# A nanobody against a bacterial phosphoribosyltransferase domain-containing protein

The target is a bacterial phosphoribosyltransferase domain-containing protein: MSGPVGVLLDLLFPPKCVFCGRLLTSGERDFCARCQRELPWLAGPEAEQTGEFFTLCASPLAYRDQVRDSIRRYKFKGRQGYHKAYGRLVAQCVHDHLDGRWDLITWVPLSDQRRRERGYDQAFLLASAAALELGEVAVETLRKGRNTEAQSGLDGDAARRANVLGAYTAVDAELVEGKRVLLIDDVITTGATISECARILRTVGAREVVCATLARARG

The starting nanobody, numbered sequentially along its chain, is: QLQLQESGPGLVKPSETLSLTCTVSGGSVNIRLRNWGWIRQPPGKGLEWIGHIGLGGITLYNPSLENRVTISVDTSKNQFSLKLSSVTAADTAVYYCARFYLGAFSGGDFVVRGQGTLVTVSS

Every structure and every effect on binding described here is a computational prediction rather than a measurement.

## CDR3 beside the target's Arg37, Trp41 and Asp96

As for p.Gly103Leu, the nanobody ends up with weaker predicted binding than the starting sequence. Its Gly103 only grazes target Trp41, and with leucine there the binder cannot be placed reliably. The loop may lack room for a side chain or need glycine's flexibility. Gly103 stays.

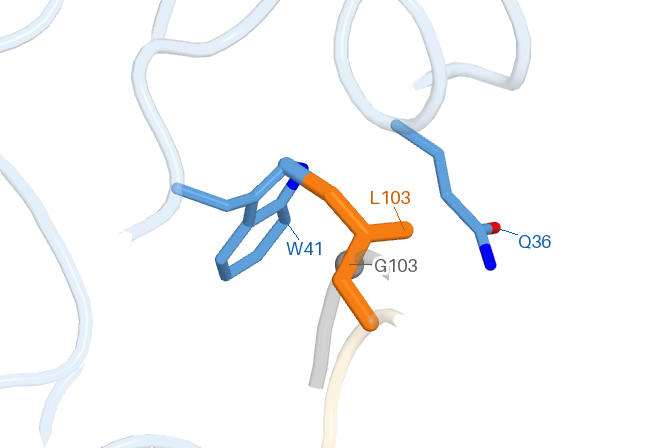
The p.Gly103Leu site, with the old residue in gray, the new one in orange, and target Gln36 and Trp41 in blue. Each close-up shows one of several predicted models, with close polar atoms joined by dashes; some don't hold up in repeat predictions, and the text doesn't count them.

In silico, the affinity of p.Phe105Met + p.Val111Leu improves greatly, and this mutant becomes the parent sequence. Methionine lies against target Arg37 as phenylalanine did, and leucine against target Asp96 as valine did. In CDR1, Leu33 gives up target Arg88 and a backbone hydrogen bond to Gln92, settling against Ala91, Gln92 and His95. A more flexible chain at 105 or a longer one at 111 may seat the binder better, but neither can be credited alone.

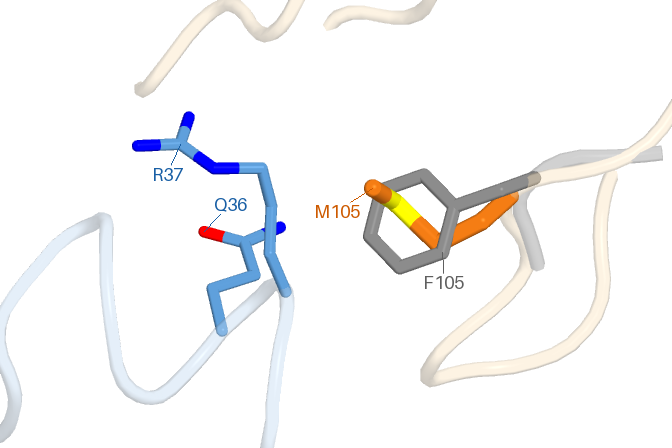
The p.Phe105Met site with target Gln36 and Arg37.

## CDR1 and CDR3 along the helix bearing His95

One would expect p.Arg34Ser to bind the target far more tightly than the parent sequence, and it is carried forward. Binder Arg34 rests on target His95 and hydrogen-bonds to it, whereas serine merely brushes Gln92 and His95. Binder Leu33 also leaves Gln92. Lost contacts do not explain a gain, though the bulky arginine may cost more to accommodate than its bond repays.

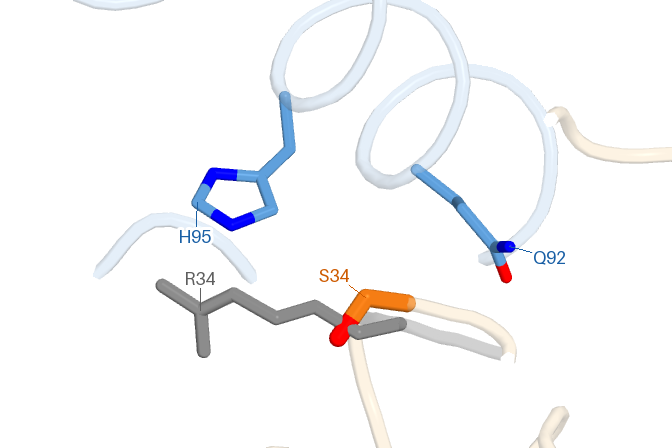
The p.Arg34Ser site with target Gln92 and His95.

Should p.Arg32His + p.Tyr101Glu be made, recognition of the target is predicted to deteriorate sharply. Binder position 32 trades a salt bridge with target Glu133 for a hydrogen bond to Arg29. Tyr101 covers target Gly44, Asp96 and His97, while glutamate touches Ala43 and hydrogen-bonds to His97 and the Gly44 backbone. The salt bridge from binder Glu66 to target Arg37 also goes. The new bonds apparently cannot replace the ion pairs and aromatic packing, and the pair is dropped.

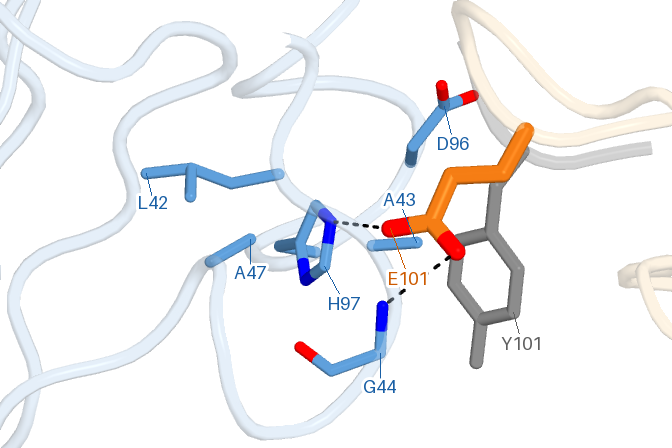
The p.Tyr101Glu site with target residues including Ala43, Gly44, Asp96 and His97.

If p.Leu111Arg goes ahead, the parent sequence is expected to remain much the better binder. Leucine sits against target Asp96, but arginine finds no lasting partner despite its complementary charge. Binder Leu102 gains target Cys93, while Leu55 loses target Phe31, and Leu60 and Glu66 lose target Arg37. Position 111 seems to need a compact nonpolar shape more than a charge.

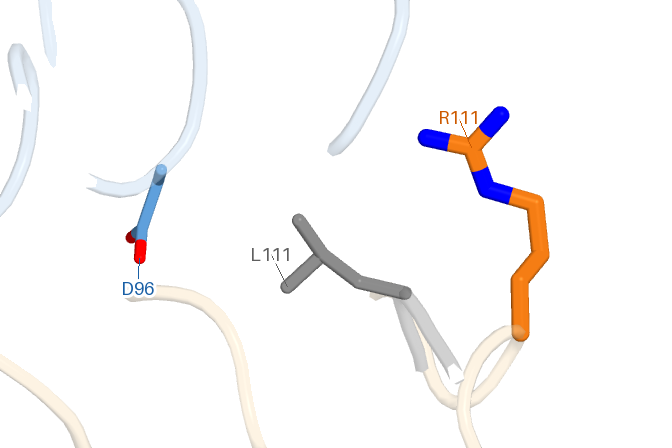
The p.Leu111Arg site with target Asp96.

As for p.Leu33Glu, the nanobody ends up binding far worse in the model. Leucine spans target Ala91, His95 and Glu133. Glutamate keeps only His95 of these and adds a backbone hydrogen bond to Gln92, while the bonds from binder Asn35 to target Gln92 and binder Tyr61 to target Arg37 disappear. Lost nonpolar contact and an acid placed near Glu133 are plausible causes.

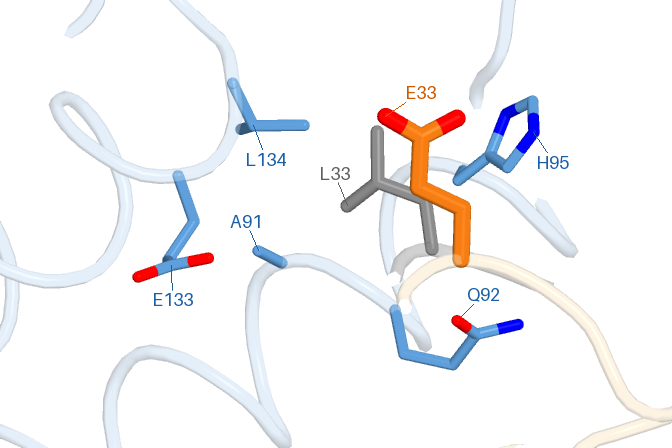
The p.Leu33Glu site with target Ala91, Gln92, His95, Glu133 and Leu134.

In silico, the affinity of p.Phe100Arg falls steeply relative to the parent sequence. Binder Phe100 hardly reaches target Asp96, yet the mutant has no dependable bound arrangement. Direct contacts do not account for this, and the ring may instead support the shape of CDR3.

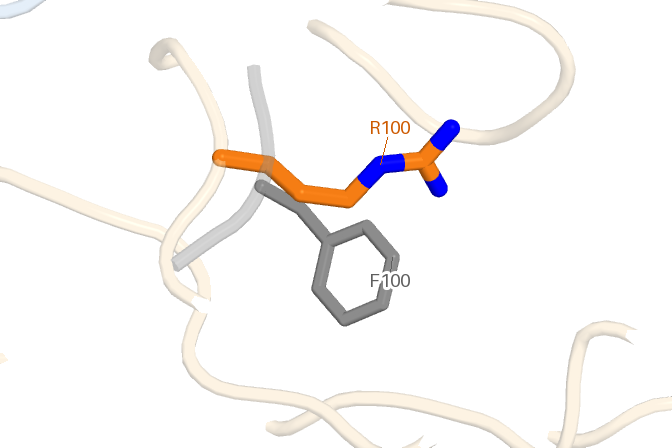
The p.Phe100Arg mutant laid onto the pose of the parent sequence, with no target residue near enough to draw.

One would expect p.Ser34Asp + p.Tyr61Trp to bind about as tightly as the parent sequence, which is retained. Aspartate turns serine's glancing contact into a hydrogen bond with target His95, but brings its charge close to target Asp96. Tryptophan loses the backbone hydrogen bond that Tyr61 makes with target Arg37, and binder Asn35 and Glu66 lose their polar links too. Gains and losses may cancel, although the two mutations cannot be separated.

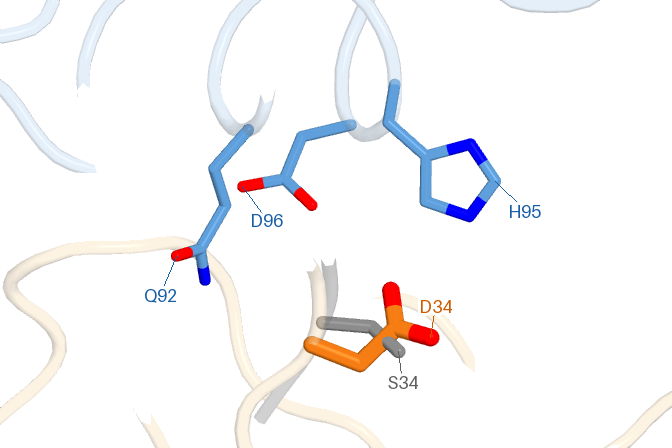
The p.Ser34Asp site with target Gln92, His95 and Asp96.

Should p.Asn35Tyr + p.Leu102Lys be made, modelled recognition deteriorates severely. In the parent sequence, Asn35 hydrogen-bonds to target Gln92, and Leu102 nestles among target Trp41, Pro60, Leu89 and Gln92, with a backbone hydrogen bond to Asp96. The mutant cannot be positioned with confidence. Either a charge in that largely nonpolar pocket or a bulky ring at 35 could be responsible.

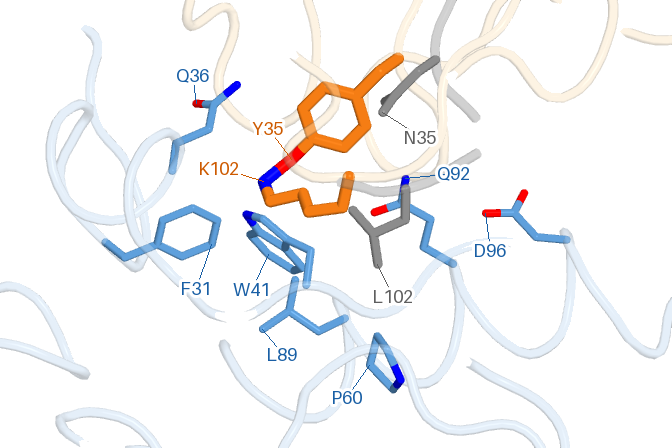
The p.Asn35Tyr + p.Leu102Lys sites with target residues including Trp41, Pro60, Leu89 and Gln92.

If p.Leu33Asn goes ahead, the parent sequence is predicted to stay the better binder. Asparagine keeps target His95 but lets go of Ala91 and Glu133. Binder Arg99 gains a hydrogen bond to His95, while Tyr61 loses its bond to target Arg37. Since a neutral polar residue also falls short, leucine's nonpolar surface probably matters in its own right.

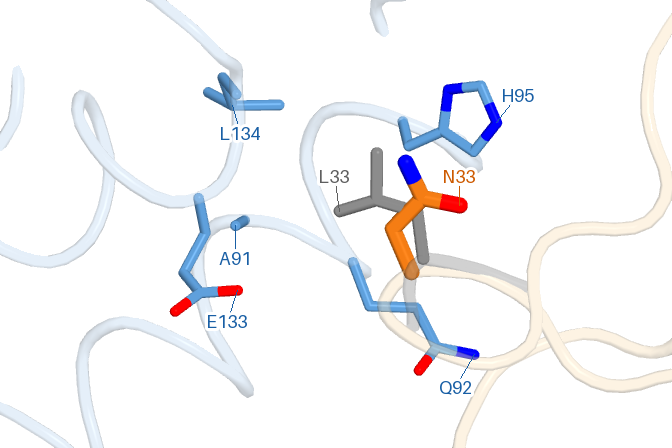
The p.Leu33Asn site with target Ala91, Gln92, His95, Glu133 and Leu134.

## CDR2 and CDR3 at the loops around Phe31 and Gly44

As for p.Ile58Pro, computed binding ends up much weaker. Isoleucine in CDR2 leans on target Arg29, whereas proline meets target Ala33 and Gln36. Binder Arg99 gains a hydrogen bond to target His95, but Asn35 parts from target Gln92 and Leu55 from target Phe31. Proline's constrained backbone may reshape CDR2 at the expense of these contacts.

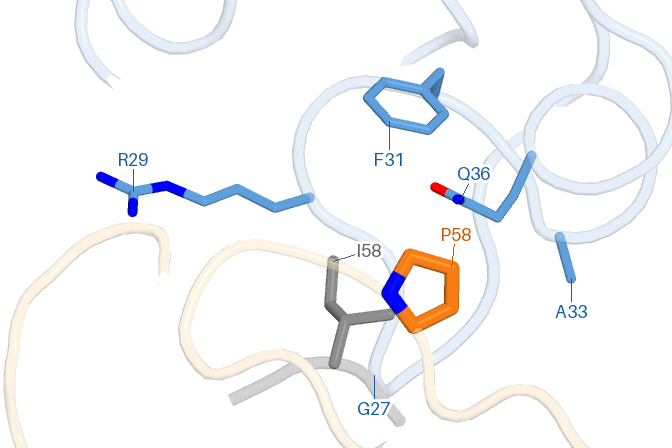
The p.Ile58Pro site with target Gly27, Arg29, Phe31, Ala33 and Gln36.

In silico, the affinity of p.Tyr101Thr drops far below that of the parent sequence. Where tyrosine covers target Gly44, Asp96 and His97, threonine only skims Asp96. Binder Leu33 picks up target Leu134, but binder Asn35, Leu60 and Glu66 all lose contacts. This single mutation suggests that the reach and broad face of the tyrosine ring help hold the wider interface in place.

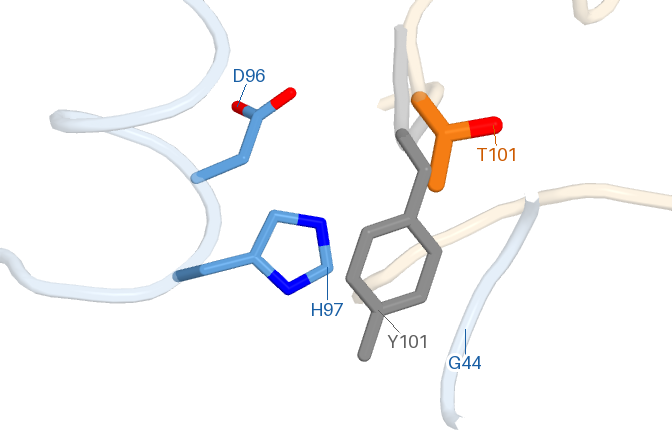
The p.Tyr101Thr site with target Gly44, Asp96 and His97.

One would expect p.Leu55Gln + p.Leu102Arg to bind far more weakly than the parent sequence. Glutamine gives up leucine's hold on target Phe31. Arginine retains target Trp41 and Gln92 but loses Pro60, Leu89 and the backbone bond to Asp96, and binder Tyr61 and Glu66 release target Arg37. Both mutations put polar groups against nonpolar surfaces, so either could contribute.

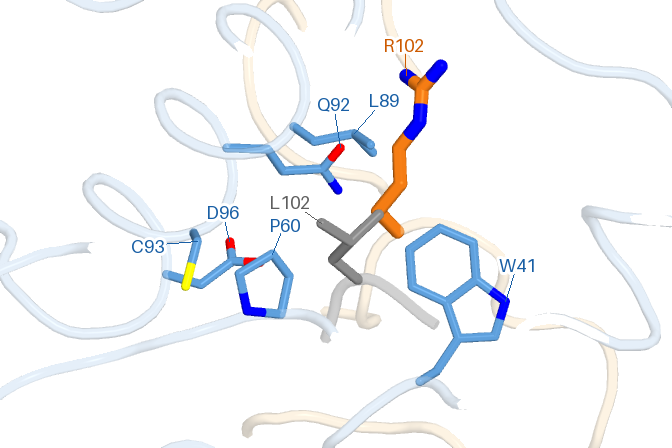
The p.Leu102Arg site with target Trp41, Pro60, Leu89, Gln92, Cys93 and Asp96.

Should p.Gly108Asp be made, recognition is predicted to improve, and this mutant becomes the parent sequence. Neither glycine nor aspartate touches the target consistently, but the neighbouring binder Asp109 now rests on target Ala43. The benefit is probably indirect, perhaps because replacing a flexible glycine steadies CDR3.

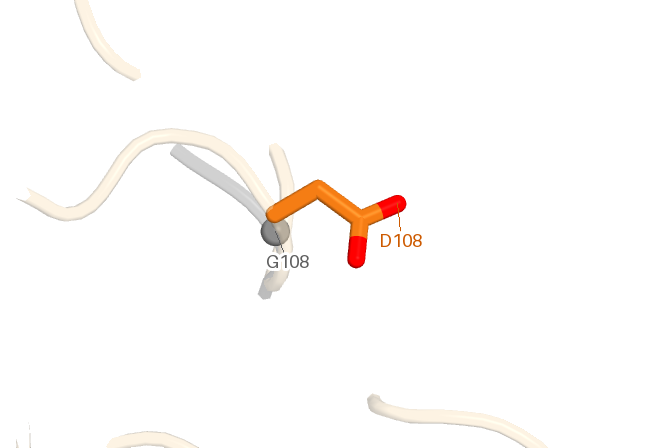
The p.Gly108Asp site, with no target residue near enough to draw.

If p.Gly56Ala + p.Tyr101His goes ahead, the parent sequence is expected to be the better binder by a wide margin. Alanine firms up glycine's faint contact with target Arg29, and binder Leu55 gains target Leu89. Histidine, however, scarcely reaches target Gly44 and Asp96 and misses His97, while binder Asp109 leaves target Ala43. This agrees with the other replacements of Tyr101, although Ala56 may share the blame.

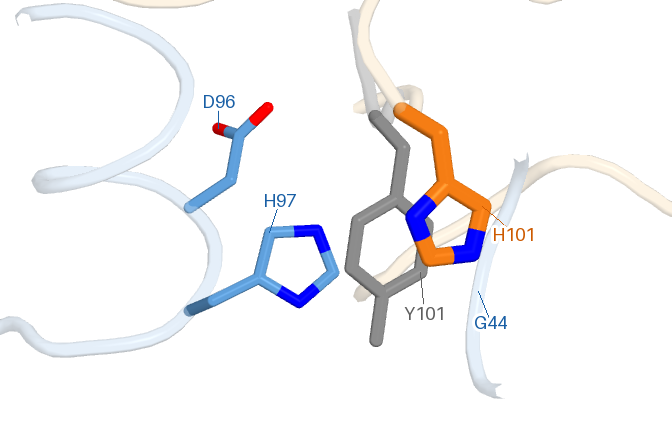
The p.Tyr101His site with target Gly44, Asp96 and His97.

As for p.Leu102Ile, the nanobody ends up with weaker predicted binding. Isoleucine preserves the contacts with target Trp41, Leu89 and Gln92 and the backbone bond to Asp96, but no longer reaches Pro60. The two side chains are isomers, so the pocket appears to select for shape as well as nonpolar character.

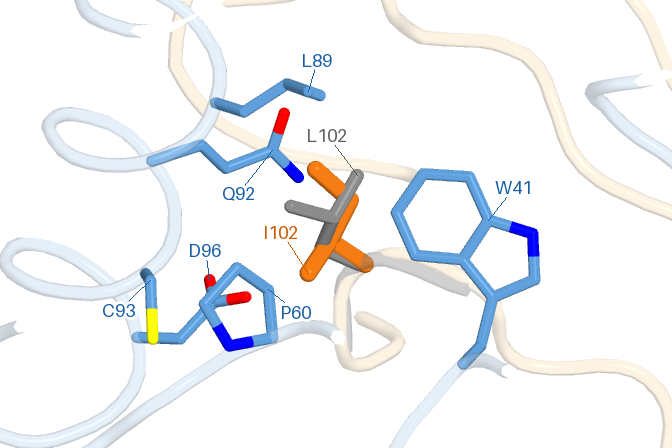
The p.Leu102Ile site with target Trp41, Pro60, Leu89, Gln92, Cys93 and Asp96.

## The interface as a whole

The best design carries p.Arg34Ser + p.Phe105Met + p.Gly108Asp + p.Val111Leu. Its interface is modelled with confidence, and it is predicted to bind far better than the starting nanobody.

Its sequence is: QLQLQESGPGLVKPSETLSLTCTVSGGSVNIRLSNWGWIRQPPGKGLEWIGHIGLGGITLYNPSLENRVTISVDTSKNQFSLKLSSVTAADTAVYYCARFYLGAMSGDDFLVRGQGTLVTVSS

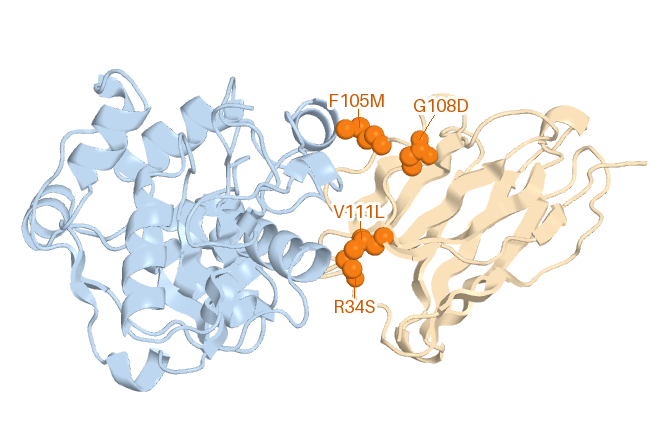
The whole final complex, with the target in pale blue, the binder in pale orange, and side chains that differ from the start as orange spheres.

The predictions favor a binder anchored by CDR3, with Leu102 in the target pocket of Trp41, Pro60, Leu89 and Gln92, and Tyr101 across target Gly44, Asp96 and His97. Nonpolar side chains flank these anchors: Leu33 on target Ala91 and His95, Leu55 on target Phe31, and the jointly introduced Met105 and Leu111 on target Arg37 and Asp96. The favored design also keeps salt bridges from its Arg32, Glu66 and Arg99 to target Glu133, Arg37 and Asp96, respectively, and a hydrogen bond from Asn35 to target Gln92.

Where the binder makes little direct contact, the predictions prefer a small residue at 34, phenylalanine at 100, glycine at 103 and aspartate at 108. They disfavor polar residues at 33, proline at 58, smaller side chains at 101, arginine at 100 or 111, and even an isomer of leucine at 102.